# A helical minibinder for a bacterial transcriptional regulator

A tryptophan in a loop was the most distinctive residue of this site, a patch on a DNA-binding transcriptional regulator from Enterobacteriaceae. The helices around it presented a mixture of greasy, polar and charged side chains to an 80-residue minibinder.

Target sequence: MQLIGHNSYEQIRATLLSMIDWNEELRSRIGVMNYIHQRTRISRSVVAEVLAALRKGGYIEMNKGKLVAINRLPSEY

Starting binder: MNEEEEAEELEDEAWDIFLDIIEAYQEKLNKMKKEGMSPEAYKKLEKKLLKFLDEFDRYMEEAEETGDYSAVLKFLKKMQ

Backbone model:
Amino acid sequence: MQLIGHNSYEQIRATLLSMIDWNEELRSRIGVMNYIHQRTRISRSVVAEVLAALRKGGYIEMNKGKLVAINRLPSEY
Amino acid sequence: MNEEEEAEELEDEAWDIFLDIIEAYQEKLNKMKKEGMSPEAYKKLEKKLLKFLDEFDRYMEEAEETGDYSAVLKFLKKMQ
């Protein structure tokens, strides 16, 4: 009952939603990929692929690796 | 395990401890907003967080330049 690749997006999504509510000064100084990697067990390459897809689709905005905005997040990807 | 792999493990340890401390600060700030703590108390805690972030950046830059993570780990463990 391991659904590892199946739940990767959900874990990344949950982590992104938690970050956007942080104090603005803090959020602007913490790298999104590193935070997600450290708090999940998802490899940096998979996290980077998911983040790139979310940026390309216009769902999130990032600047220099920091989370700027979440416009909307799909429930599944 | 070679020296590069050991440095990566120590760097990961430093990031884990740092993020634990950050999340504790963030939880305190959220509680203050929710419970209506004075703006002065909130700003004081926020200032301590920003100072901690500046110190972490400086220690981490030094560790990356030297390959020696002992100073940043000592700093972080003292802050826990």

All structures and binding outcomes here came from computation, not experiment.

In the starting model, the binder's first helix ran from the target's Q38, Y35 and R39, past I30 and L26, to the loop residues W22 and N23. Its second helix met the target's N23, E25, L26 and R29. Each round altered the incumbent, the best design up to that point, and was judged against it.

## Round 1: I22V

Given I22V, the variant was expected to roughly equal the incumbent in binding the target. The binder's I22, in the first helix, rested against the target's L26. Valine, a carbon smaller but similarly branched, kept that contact and also touched the target's W22. Either hydrophobic side chain apparently served, and isoleucine was retained.

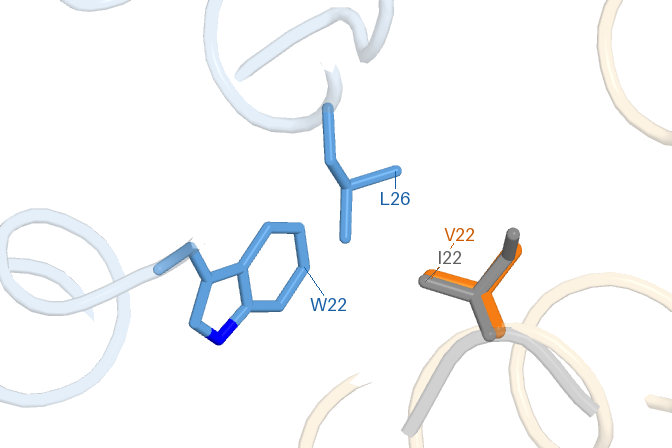
I22V beside the target's W22 and L26, with the old side chain gray, the new one orange and target residues blue. Only one of the repeated predictions is pictured each time, with dashes for its possible hydrogen bonds; the text follows the consensus of the predictions, so the two can differ.

## Round 2: D57Y

The thing to know about D57Y was that it left the predicted interaction about as strong as before. On the binder's second helix, a salt bridge to the target's R29 gave way to a hydrogen bond with that residue's backbone. The binder's E46, L50 and L53 gained contacts with the target's N23, R29 and I30 respectively, while L53 left the target's L26. Gains and losses may have cancelled, and aspartate stayed.

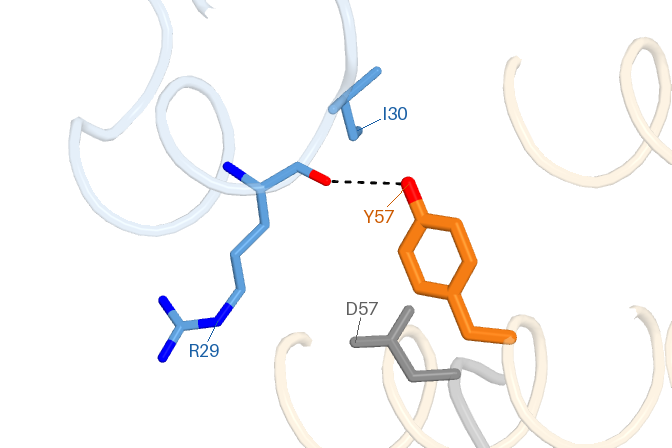
D57Y with the target's R29 and I30.

## Round 3: L19K and L29G

With L19K and L29G, affinity for the target was seemingly far lower than the incumbent's, as computed. Both leucines belonged to the binder's first helix: L19 lay against the target's Y35, Q38 and R39, and L29 against its N23. The variant could not be placed reliably. Lysine may have been repelled by the target's R39, while glycine removed a side chain and tends to loosen helices. Either could have been responsible, and both were dropped.

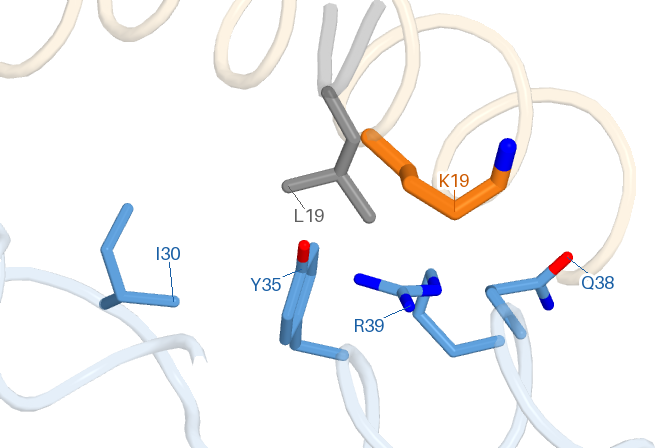
L19K with the target's I30, Y35, Q38 and R39.

## Round 4: E23V

When E23V was made, the binder was predicted to bind far worse. Its E23, in the first helix, had leaned on the target's Y35, hydrogen-bonded to it and formed a salt bridge with R39. Valine could supply neither polar interaction, which probably explained why no dependable binding arrangement emerged. Glutamate was kept.

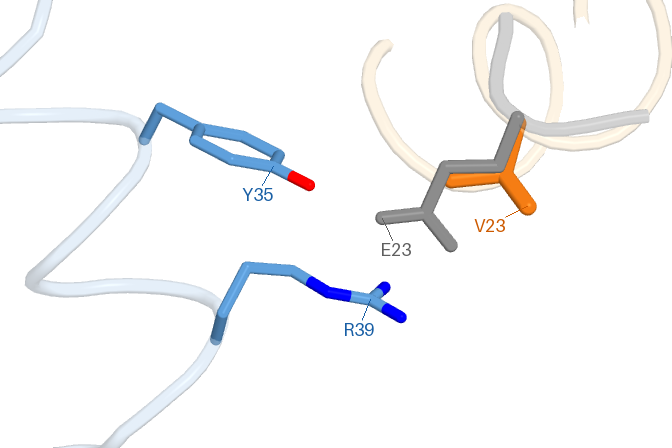
E23V with the target's Y35 and R39.

## Round 5: D20G and L50Y

Given D20G and L50Y, the variant was expected to fall short of the incumbent. In the binder's first helix, glycine gave up a salt bridge to the target's R39 and only grazed it. In the second, tyrosine kept leucine's contact with the target's E25 and added a hydrogen bond to N23, but the binder's L29 and Y42 lost hold of that asparagine. Either disturbance could have mattered, and neither substitution was kept.

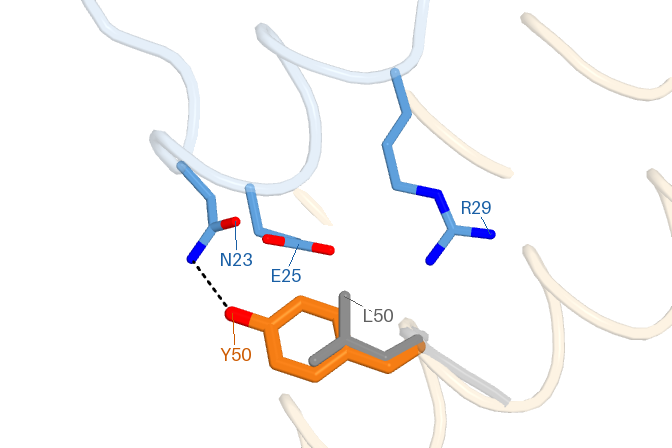
L50Y with the target's N23, E25 and R29.

## Round 6: Q26L and Y42L

The thing to know about Q26L with Y42L was that the pair greatly weakened the modelled interaction. The binder's Q26, in the first helix, had nestled against the target's W22 and N23 and hydrogen-bonded to the N23 backbone. Its Y42, in the second, also hydrogen-bonded to N23. Leucine side chains could replace neither bond, a plausible reason why the variant found no convincing position. Both were discarded.

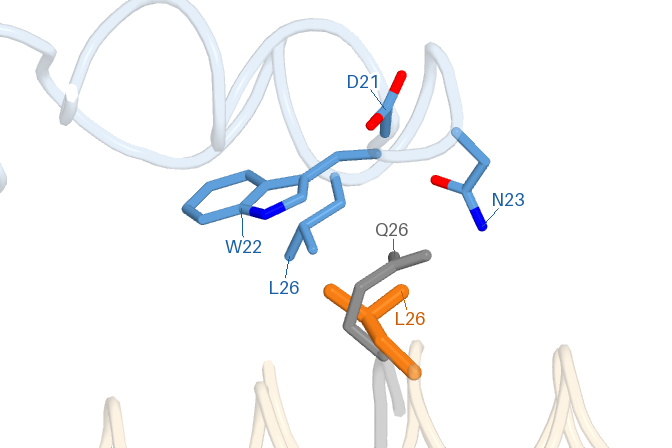
Q26L with the target's D21, W22, N23 and L26.

## Round 7: I22V and Q26F

The variant with I22V and Q26F seemingly had far lower predicted affinity than the incumbent. Its placement was too uncertain to read contacts from. Because I22V alone had been tolerated, suspicion fell on phenylalanine, which was bulkier than glutamine and unable to bond to the backbone of the target's N23. The incumbent stood.

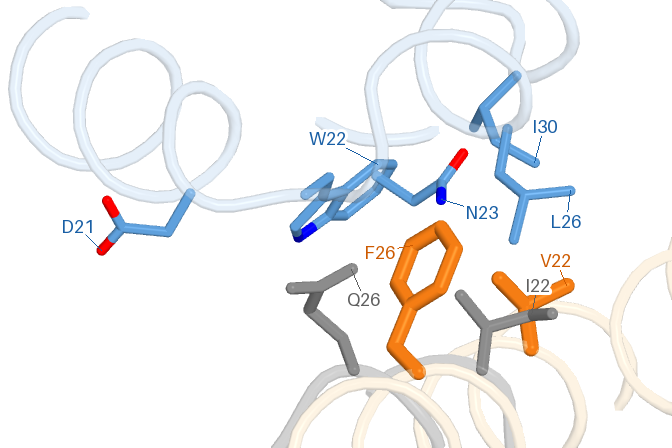
Q26F and I22V with the target's D21, W22, N23, L26 and I30.

## Round 8: L29R

With L29R in place, the binder was predicted to bind far worse. Its L29 had rested on the target's N23, and the arginine variant yielded no trustworthy complex. A long, charged side chain may have disrupted the close fit around the target's loop, though one lost contact hardly explained so large an effect. Leucine remained.

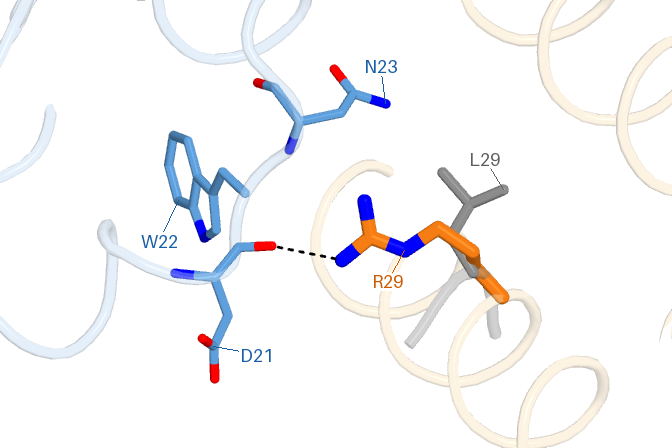
L29R with the target's D21, W22 and N23.

## Round 9: Y42F

Given Y42F, the variant was expected to bind less well than the incumbent. Removing just the hydroxyl ended the hydrogen bond to the target's N23 and left the ring without a lasting partner on the target. The binder's E46 also lost its bond to N23, and Q26 no longer lay against it. A new salt bridge from the binder's D16 to the target's R39 did not compensate. The hydroxyl appeared to organize its neighbours, and tyrosine stayed.

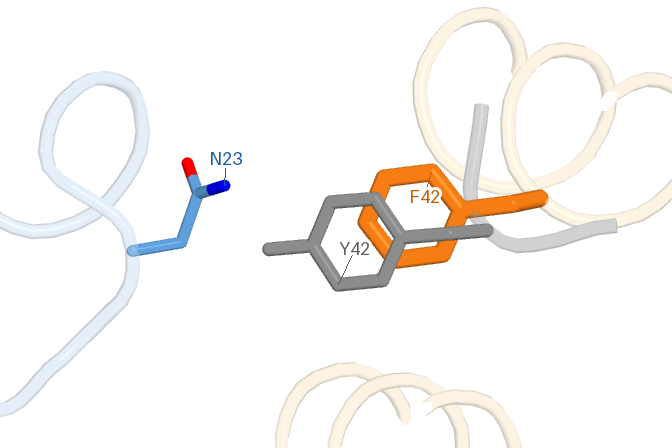
Y42F with the target's N23.

## Round 10: Q26Y and D54E

The thing to know about Q26Y with D54E was that it sharply weakened the predicted interaction. No reliable arrangement was found. Glutamate kept the charge with which the binder's D54, in the second helix, had paired with the target's R29, whereas tyrosine put a large ring against the target's loop. Earlier results at the binder's position 26 made tyrosine the likelier cause, without isolating it. Both were dropped.

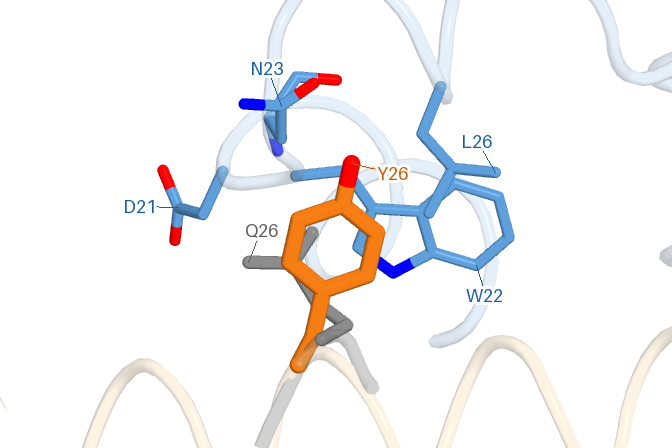
Q26Y, with the variant overlaid on the earlier design's pose, beside the target's D21, W22, N23 and L26.

## Round 11: D20E

Seemingly, the D20E variant's computed affinity was lower than the incumbent's. Despite having the same charge, glutamate lost the salt bridge to the target's R39 and made no persistent contact. The binder's Q26 gained a hydrogen bond to the backbone of the target's D21, to no net benefit. The shorter aspartate probably held its charge in a better place, and it was retained.

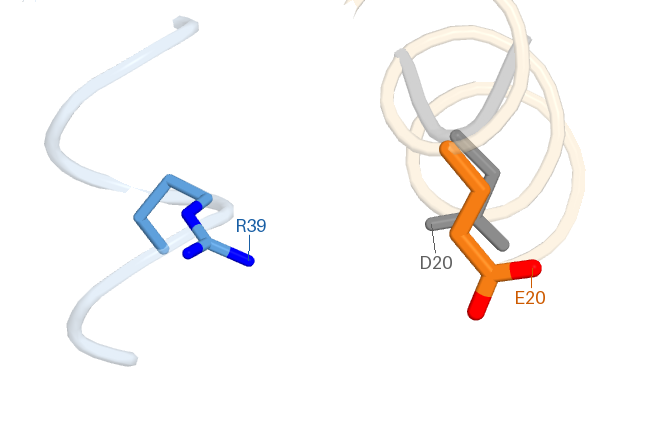
D20E with the target's R39.

## Round 12: D12S

When D12S was made, the binder was predicted to bind better. Aspartate, early in the first helix, had hydrogen-bonded to the target's Q38. Serine bonded to Q38 through both side chain and backbone, and also to the target's R41. Its small polar side chain may have let the helix approach more closely. This variant became the incumbent.

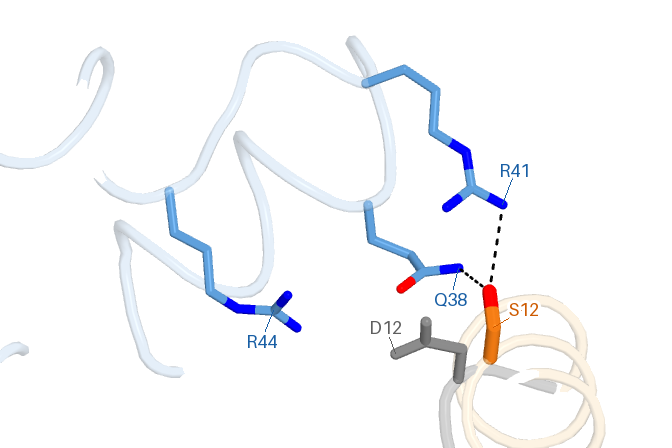
D12S with the target's Q38, R41 and R44.

## Round 13: S12E and E46Y

Given S12E and E46Y, the variant was expected to fall far short of the incumbent. Glutamate replaced the serine that bonded to the target's Q38 and R41, and tyrosine replaced a second-helix glutamate that bonded to its N23. With larger side chains at both ends of the interface, no credible complex formed. This round could not separate their effects, and neither was kept.

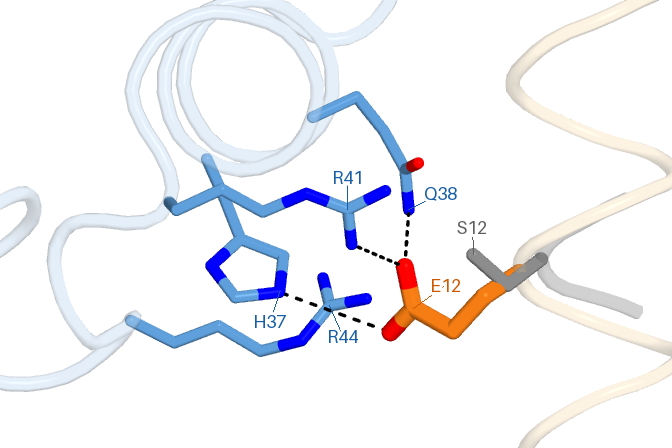
S12E with the target's H37, Q38, R41 and R44.

## Round 14: D54N

The thing to know about D54N was that it weakened the modelled interaction. Asparagine, nearly identical in shape to aspartate, still reached the target's R29, but with a neutral hydrogen bond in place of a salt bridge. The charge itself therefore seemed to matter, and aspartate stayed.

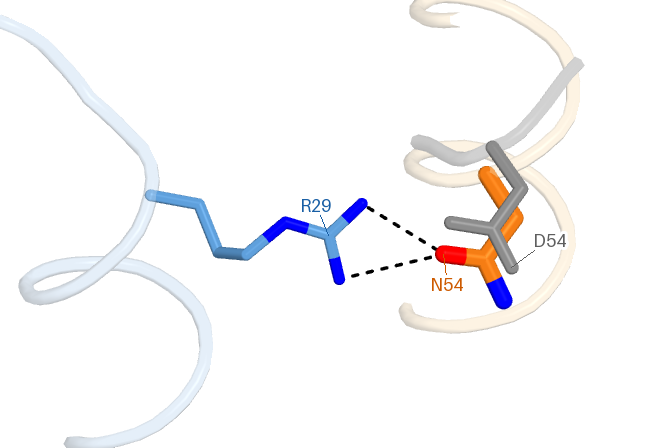
D54N with the target's R29.

## Round 15: E46Y

Seemingly, the E46Y variant's predicted affinity was far below the incumbent's. Tyrosine kept a hydrogen bond to the target's N23 and lay against N23 and E25, while the binder's L29 lost touch with N23. Crowding was possible, but the contacts did not explain the size of the drop. This rejected substitution could by itself have accounted for round 13.

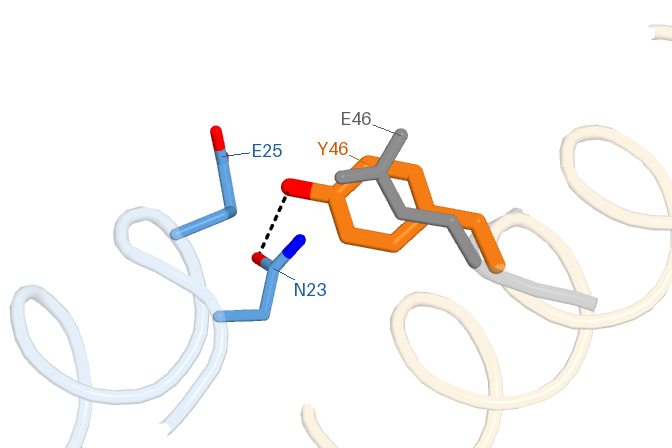
E46Y with the target's N23 and E25.

## Round 16: L49A

With L49A made, the binder was predicted to bind far better. Alanine, in the second helix, still touched the target's L26, as leucine had. The binder's E23, L29 and E46 gained contacts with the target's W22, L26 and E25 respectively, although its F18 left the target's I30. Removing bulk probably let the surfaces settle together. The variant took over as incumbent, carrying S12 and A49.

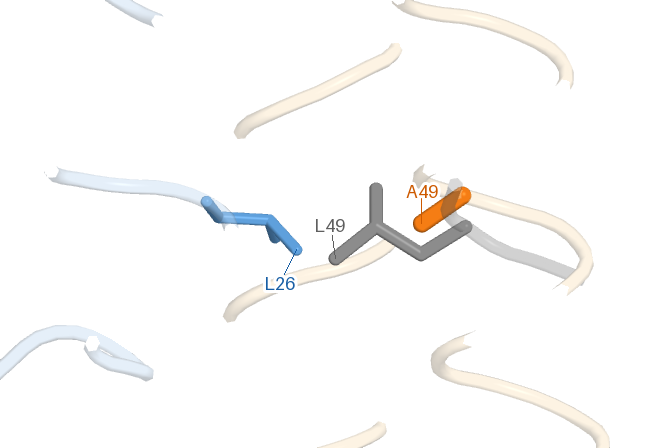
L49A with the target's L26.

## Round 17: L29F

Given L29F, the variant was expected to trail the incumbent. Phenylalanine touched the target's N23 and L26, just as leucine now did. The binder's F18 regained the target's I30 and its L19 a backbone bond to R39, but its E23 slipped off the target's W22. The contacts offered no clear cause, though the ring may have fitted less comfortably. Leucine was kept.

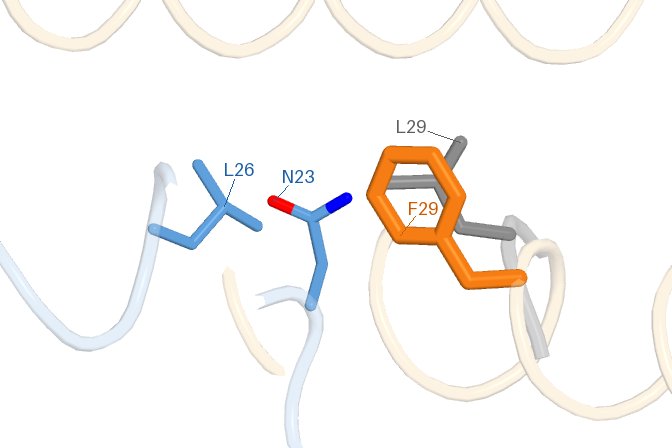
L29F with the target's N23 and L26.

## Round 18: L19Y and L50R

The thing to know about L19Y with L50R was that the pair strengthened the predicted interaction. Like leucine, tyrosine lay against the target's Y35 and Q38. It also reached N34 and hydrogen-bonded to it and to the Y35 backbone, while its own backbone bonded to R39. Arginine exchanged leucine's contacts with the target's E25 and L26 for a salt bridge to E25.

The binder's F18 returned to the target's I30, whereas its A49 and L53 left the target's L26 and its E23 left W22. Both substitutions plausibly suited their polar surroundings, so neither could take sole credit. Both entered the incumbent.

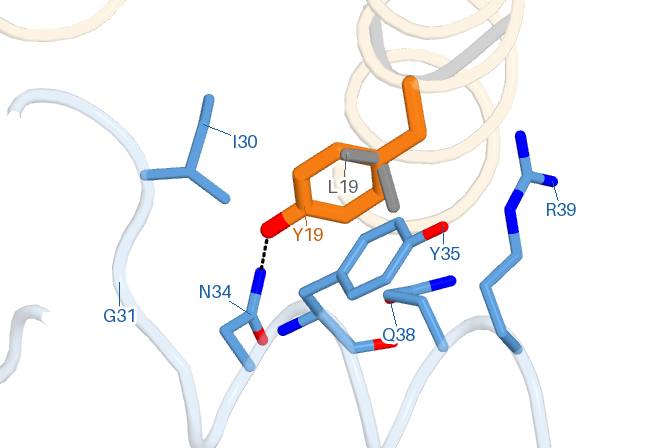
L19Y with the target's I30, G31, N34, Y35, Q38 and R39.

## Round 19: S12G and Y19W

With S12G and Y19W, computed affinity was seemingly far lower than the incumbent's. Glycine lost serine's hydrogen bond to the target's Q38. Tryptophan bonded to Q38 and spread over the target's I30, N34, Y35 and R39, but lacked tyrosine's hydrogen bonds. The binder's I22 lost the target's L26 and I30, although its E23 regained W22. The larger ring may have displaced the helix, or glycine may have loosened it. Neither was kept.

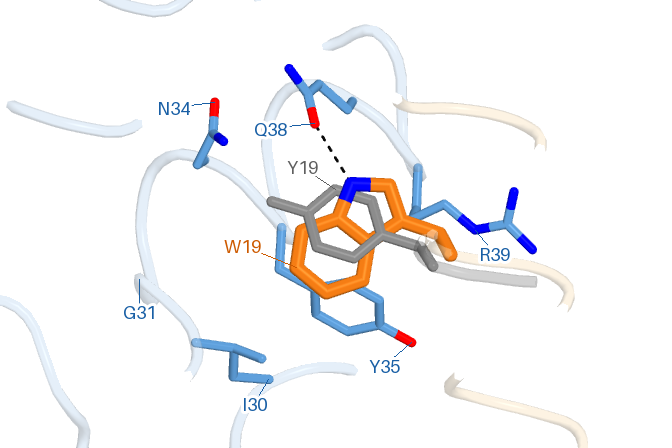
Y19W with the target's I30, G31, N34, Y35, Q38 and R39.

## What the target wanted

The best design came from round 18 and carried D12S, L19Y, L49A and L50R. It was predicted to bind far better than the starting design, with a confidently modelled interface.

Final binder: MNEEEEAEELESEAWDIFYDIIEAYQEKLNKMKKEGMSPEAYKKLEKKARKFLDEFDRYMEEAEETGDYSAVLKFLKKMQ

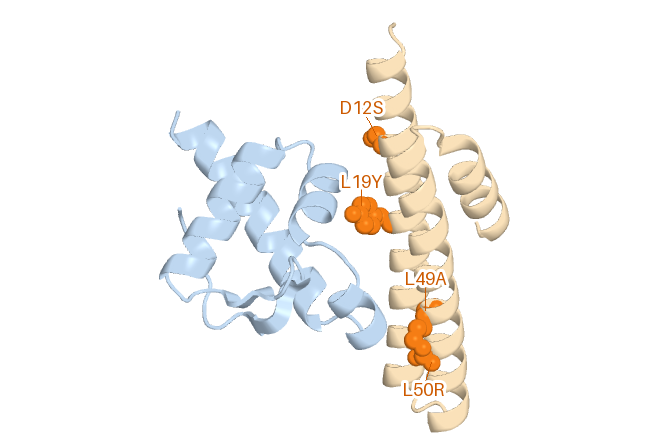
The final complex, with the target pale blue, the binder pale orange and side chains that differ from the start as orange spheres.

Along the target's N34, Y35, Q38 and R39, the predictions favored a small polar serine at binder position 12, aspartate at 20 and glutamate at 23. Tyrosine at 19 was favored in company with arginine at 50, which faced the target's E25.

In the middle, the binder's F18 and I22 covered the target's hydrophobic residues, with valine tolerated at 22. Alanine in place of leucine at 49 gave the largest predicted gain. Against the target's R29, the predictions favored a negative charge at binder position 54, while 57 accepted aspartate or tyrosine.

The target's loop at W22 and N23 appeared least forgiving. There the predictions favored keeping the binder's Q26, Y42 and E46 as hydrogen-bonding partners, with leucine at 29. They argued against removing those polar groups, putting arginine at 29, or adding aromatic rings at 26, 29 or 46.